The target was a mycobacterial GreA/GreB transcription elongation factor C-terminal domain-containing protein.

Target sequence: MDRLLRTGPAPSDNSDVLPGGTQVTLKFADGEVVTMHVISIVEETPVGREAETLTARSPLALALVGHKAGDKVTYSTPQGESQVELVALKLPK

Starting nanobody, numbered sequentially rather than by an antibody scheme: DVQLQESGGGLVQAGGSLRLSCAASGSVLGFNMMGWWRQAPGKEREFVARISYDRRIGLADSVKGRFTISIDSAENTLALQMNRLKPEDTAVYYCFALAFGRYWGQGTQVTVSS

Folding the sequences together gives this model.
């Protein structure tokens, strides 16, 4: 342990990404609602859920950091600006 | 709006090779993830390979050592190189992209004869 971690954010925490195991339910612009599973690295992808996984540092996952259920999240892609609705967020236990 | 079109499927003898391509209407460098799924007759669609925005790769155990996934940024395509093909690889192969939505191609048939 290189330091004590107490209440409040520490500079070395991964608070800038969604934790692995987070579930986010997204409503895409076409109206599709999908629950995505956040993973830290691609090797953590659950078998059978590879199309519903999202790596924590992907552009979409980074755009969701700091948002809450009900928020409409705008983010930039090479295809243009896009919007998703964060319908639900469930952190890992 | 993202459109995906697969090509390169066909009939090949066991032990042979095929290269599938997926042309995308958006930049392949800008997707959160792209990949390949396949569906054999009478079976559910199954994962084959994916490549993340940071170019990290995941492969199904059944294809490791035989299949390679890659992005060709000059041609703006996703590719699947399939070597040492087996009859069990016979399926319709689908390109998938995660961008601001989830997009599937129409599929290309791969048939591996004994």
């Amino acid at each position: 342990m290189d330091r004590l971690l107490r209440t409040g954010p520490a500079p070395s925490d991964n608070s800038d990404v969604l934790p692995g195991g987070t579930q986010v339910t997204l409503k895409f612009a076409d109206g599709e609602v999908v629950t995505m599973h956040v993973i830290s690295i691609v090797e953590e992808t659950p078998v059978g859920r590879e199309a519903e996984t999202l790596t924590a540092r992907s552009p979409l996952a980074l755009a969701l950091v700091g948002h809450k259920a009900g928020d409409k999240v705008t983010y930039s892609t090479p295809q243009g600006e896009s919007q998703v609705e964060l319908v639900a967020l469930k952190l890992p236990k | 709006d993202v459109q995906l079109q697969e090509s390169g499927g066909g009939l090949v003898q066991a032990g042979g090779s095929l290269r599938l391509s997926c042309a995308a209407s958006g930049s392949v460098l800008g997707f959160n993830m792209m990949g390949w799924w396949r569906q054999a007759p009478g079976k559910e669609r199954e994962f084959v390979a994916r490549i993340s925005y940071d170019r990290r790769i995941g492969l199904a155990d059944s294809v490791k050592g035989r299949f390679t996934i890659s992005i060709d940024s000059a041609e703006n395509t996703l590719a699947l190189q399939m070597n040492r093909l087996k009859p069990e690889d016979t399926a319709v192969y689908y390109c998938f992209a995660l961008a601001f939505g989830r997009y599937w191609g129409q599929g290309t048939q791969v048939t591996v004869s004994s």

All structures and binding changes described here were computed, not measured at the bench.

## Mutant 1: F100→W

F100→W, in CDR3, was disfavored by the calculation. The phenylalanine had rested against target S82. Tryptophan lay instead against target Y75, T77 and P78, with a backbone hydrogen bond to Y75, while binder N32 lost its bond to the target's L60 backbone. The bigger ring may have gained its contacts at CDR1's expense.

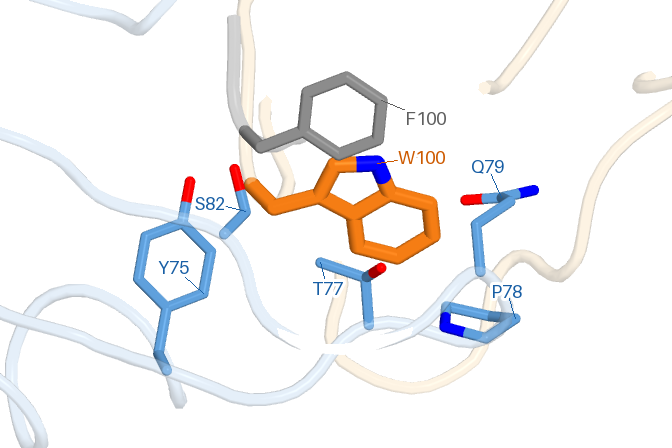
F100→W near target Y75, T77, P78 and S82, with the old side chain gray, the new one orange and target residues blue. These views use one predicted model apiece and draw its polar contacts as dashes; the text counts only contacts that most of the models share.

## Mutant 2: G101→D

The predicted effect of G101→D was strongly negative. This CDR3 glycine only grazed target F28, and with aspartate no reliable binding mode emerged. A carboxylate might be unwelcome near the target's D30 and E32, or the loop might need glycine's backbone freedom.

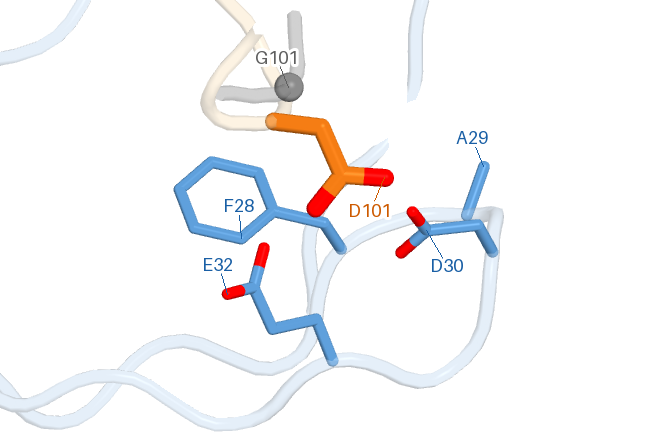
G101→D overlaid on the parent's pose, near target F28, D30 and E32.

## Mutant 3: N32→K

N32→K, in CDR1, was predicted to impair binding severely. The asparagine had sat against target S58 and hydrogen-bonded to the L60 backbone, where a target helix begins. Lysine gave no convincing complex, plausibly because a long, positive side chain cannot replace a short hydrogen-bond acceptor there.

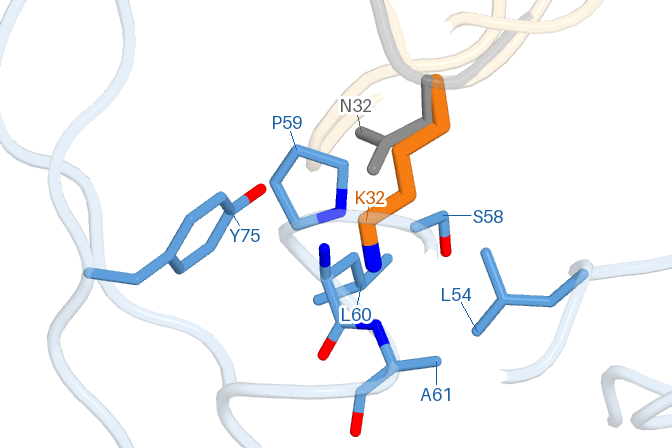
N32→K overlaid on the parent's pose, near target S58, P59 and L60.

## Mutant 4: G30→A + Y53→S

G30→A + Y53→S was far inferior by the score, and its placement was uncertain. G30 in CDR1 had just brushed target P78 and Q79, whereas Y53 in CDR2 had covered target R57, S58 and P59 and hydrogen-bonded to the R57 backbone. Losing the ring seemed the likelier cause, but the pair could not establish that.

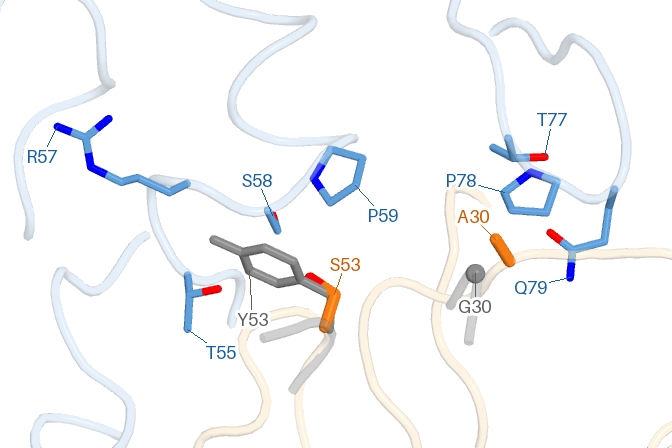
G30→A + Y53→S overlaid on the parent's pose, near target R57 to P59, P78 and Q79.

## Mutant 5: Y53→L

The calculation strongly disfavored Y53→L, finding no dependable pose. Leucine is hydrophobic but has neither the flat ring nor the hydroxyl that tyrosine offered to target R57 through P59.

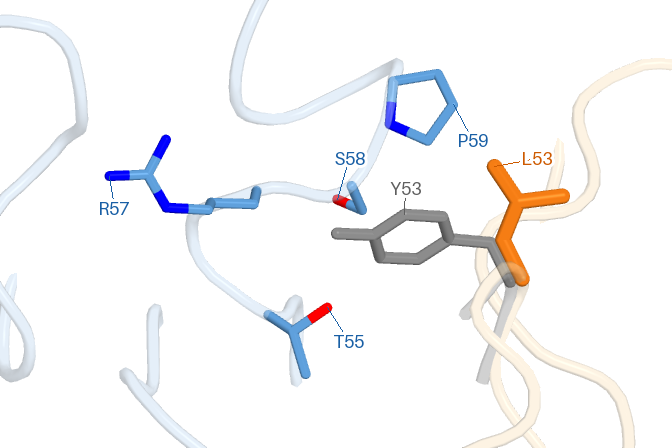
Y53→L overlaid on the parent's pose, near target R57, S58 and P59.

## Mutant 6: Y53→R

Y53→R had a large negative predicted effect, again without a settled complex. Arginine can donate hydrogen bonds, but it is flexible and would bring positive charge close to target R57, probably making it a poor substitute for the ring.

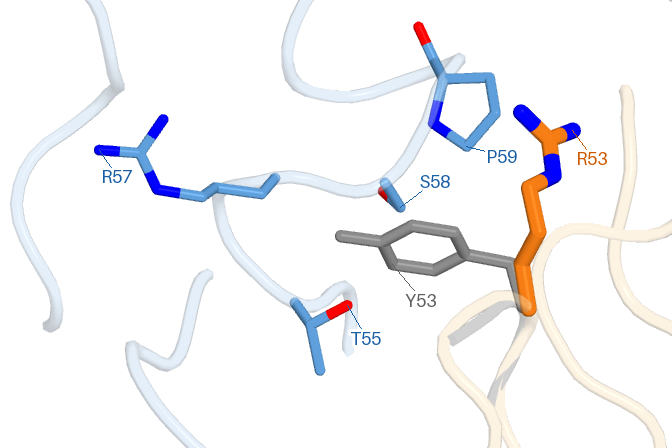
Y53→R overlaid on the parent's pose, near target T55, R57 and P59.

## Mutant 7: F31→M

F31→M was favored by the calculation and became the parent. Neither side chain at this CDR1 position touched the target consistently, so the contacts did not explain the gain.

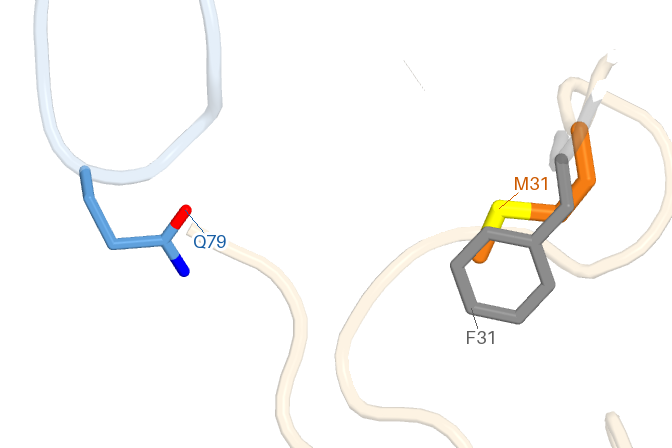
F31→M, shown with target Q79.

## Mutant 8: M33→H + G101→F

M33→H + G101→F was predicted to impair binding greatly. M33 in CDR1 had made only glancing contact with target E50 and A51, as G101 had with target F28. The mutant could not be placed reliably. Bulk at 101 may have crowded the loop, though the histidine could also have contributed.

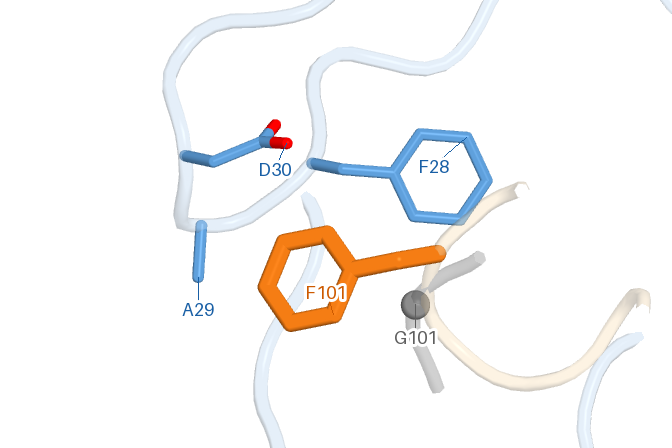
G101→F near target F28, A29 and D30.

## Mutant 9: Y53→I

By the score, Y53→I was much inferior to the parent, and no credible complex formed. With leucine and arginine also disfavored, the target's R57 to P59 stretch appeared to need more than bulk or hydrogen bonding, perhaps an aromatic face.

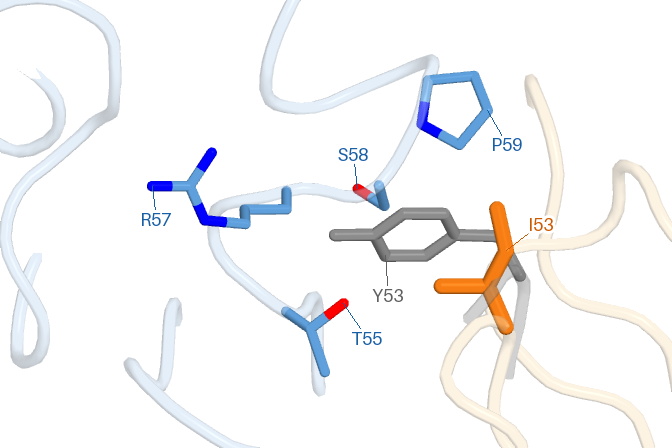
Y53→I near target R57, S58 and P59.

## Mutant 10: F96→V

F96→V, at the base of CDR3, was heavily disfavored by the calculation. The ring had pressed on target A51, and valine left the pose unresolved. Against so small a partner, the binder probably had to supply the reach, though the ring may also have supported CDR3.

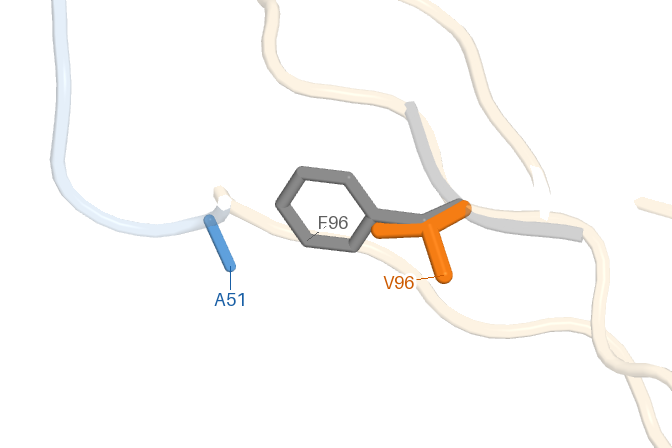
F96→V overlaid on the parent's pose, near target A51.

## Mutant 11: A99→F

The predicted effect of A99→F was positive, and it joined M31 in the parent. This CDR3 alanine had skimmed target L60, and phenylalanine lightly touched both L60 and T77. Extra nonpolar surface may have helped, but such faint contacts explained little.

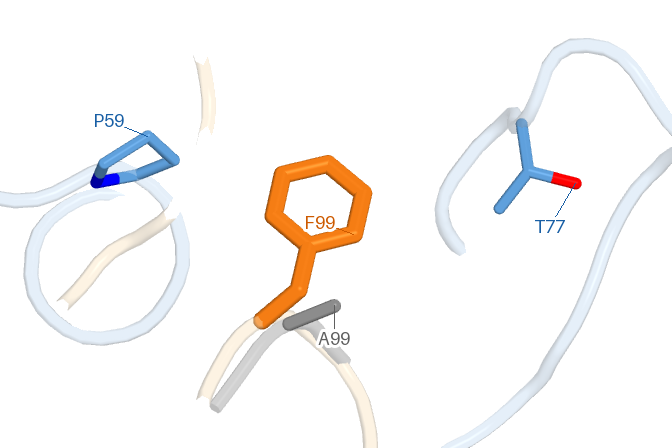
A99→F near target P59 and T77.

## Mutant 12: G58→N

G58→N, in CDR2, proved far inferior by the score. The glycine had lain just within reach of target V42, and asparagine yielded no trustworthy pose. There may have been too little room for a polar side chain beside the valine.

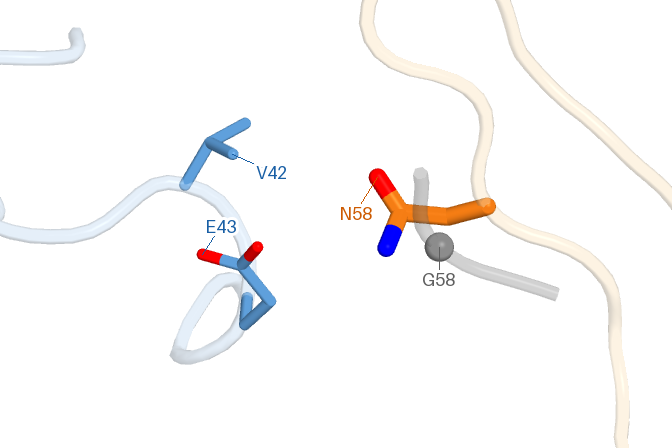
G58→N near target V42 and E43.

## Mutant 13: G101→I + R102→V

G101→I + R102→V was predicted to impair binding sharply, with no well-defined complex. Binder R102 had lain across target F28 and V34, formed a salt bridge with E32 and hydrogen-bonded to the A51 backbone. Valine lacks that reach and charge, but losing G101 beside target F28 could have been just as costly.

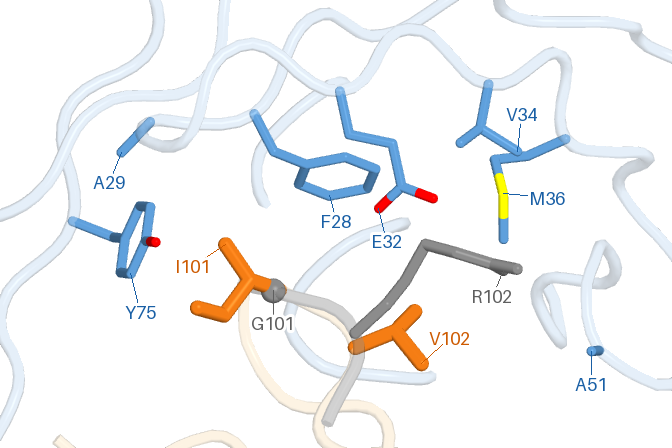
G101→I + R102→V overlaid on the parent's pose, near target F28, E32, V34 and A51.

## Mutant 14: N32→D

N32→D was predicted to improve binding and was carried forward. Aspartate kept the asparagine's packing and hydrogen bonds with target S58 and the L60 backbone, and added contact with L54 and P59, although binder R50 lost its bond to target T53. Helix N-termini expose backbone NH groups and suit negative charge, which could explain why aspartate was favored where lysine was not.

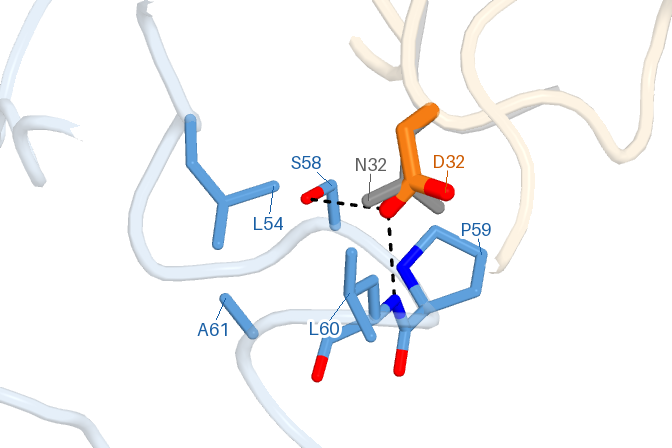
N32→D near target L54, S58, P59 and L60.

## Mutant 15: D54→E + R56→E

D54→E + R56→E, both in CDR2, was superior by the score and became the parent. D54 had made no lasting contact, but the longer glutamate hydrogen-bonded to target T55 and the R57 and S58 backbone, and lay against R57. E56 gave up the arginine's salt bridge with target E43, stayed against V42, and gained I41 and a bond to the V42 backbone. Binder D32 slipped off target P59. The new hydrogen bonds plausibly outweighed these losses, though neither mutation was tested alone.

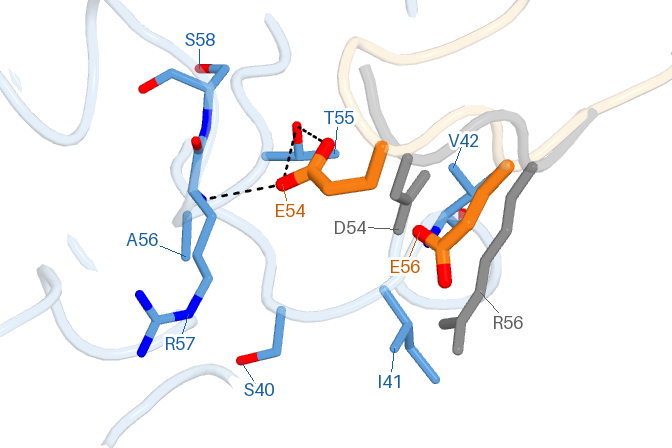
D54→E + R56→E near target I41, V42, T55, R57 and S58.

## Mutant 16: G30→T + F96→L

The predicted effect of G30→T + F96→L was strongly negative. G30 had grazed target P59 and F96 had leaned on target A51, but neither replacement held a contact. The nanobody shifted, costing its E54 the bond to the target's R57 backbone and its E56 the hold on target V42. This echoed F96→V, although the threonine might have shared responsibility.

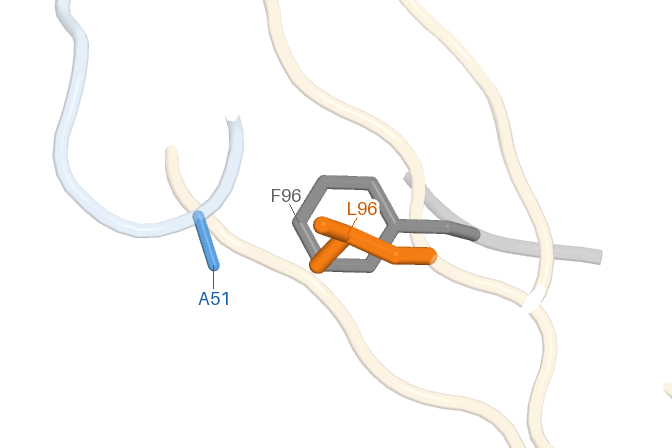
F96→L near target A51.

## Mutant 17: G101→S + R102→P

G101→S + R102→P was strongly disfavored by the calculation and could not be positioned with confidence. Proline removed the side chain that had spanned target F28, V34 and E32, and both mutations would restrict the CDR3 backbone. Their effects could not be separated.

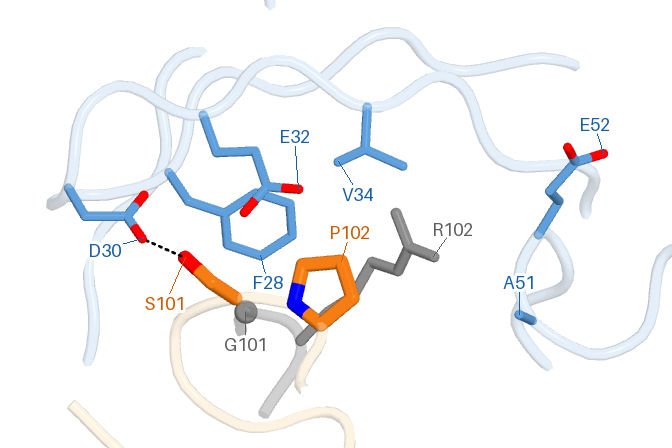
G101→S + R102→P near target F28, E32, V34 and A51.

## What the predictions favor

The best design was mutant 15, carrying F31→M + N32→D + D54→E + R56→E + A99→F. It was far superior to the start by the score, with a confidently modelled interface.

Final sequence: DVQLQESGGGLVQAGGSLRLSCAASGSVLGMDMMGWWRQAPGKEREFVARISYEREIGLADSVKGRFTISIDSAENTLALQMNRLKPEDTAVYYCFALFFGRYWGQGTQVTVSS

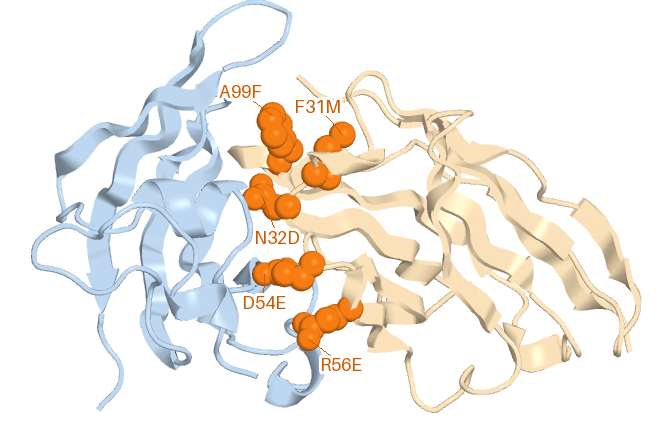
The final complex, with the target pale blue, the binder pale orange and the side chains that differ from the start as orange spheres.

Around the target's T55 to L60 segment, the predictions favored acidic hydrogen-bond acceptors beside a flat ring: binder D32 at the start of the helix, E54 along the preceding loop, and Y53 over S58 and P59. Binder E56, favored jointly with E54, engaged target I41 and V42.

The target's E50 and A51 were covered by binder W37, F47, R50 and F96. In CDR3, L98 met target M36, F99 met Y75, and F100 had come to lie against P59, L60, A63 and Y75. Binder R102 supplied a long, positive side chain across target F28 and V34 to E32, although it was never mutated alone. Methionine was preferred at binder position 31 for no evident reason.

The predictions argued against lysine at binder position 32, the nonaromatic residues tried at 53, smaller side chains at 96 and tryptophan at 100. They also favored keeping binder G58 and G101: despite their faint contacts, every mutant that replaced either, alone or in a pair, fared much worse.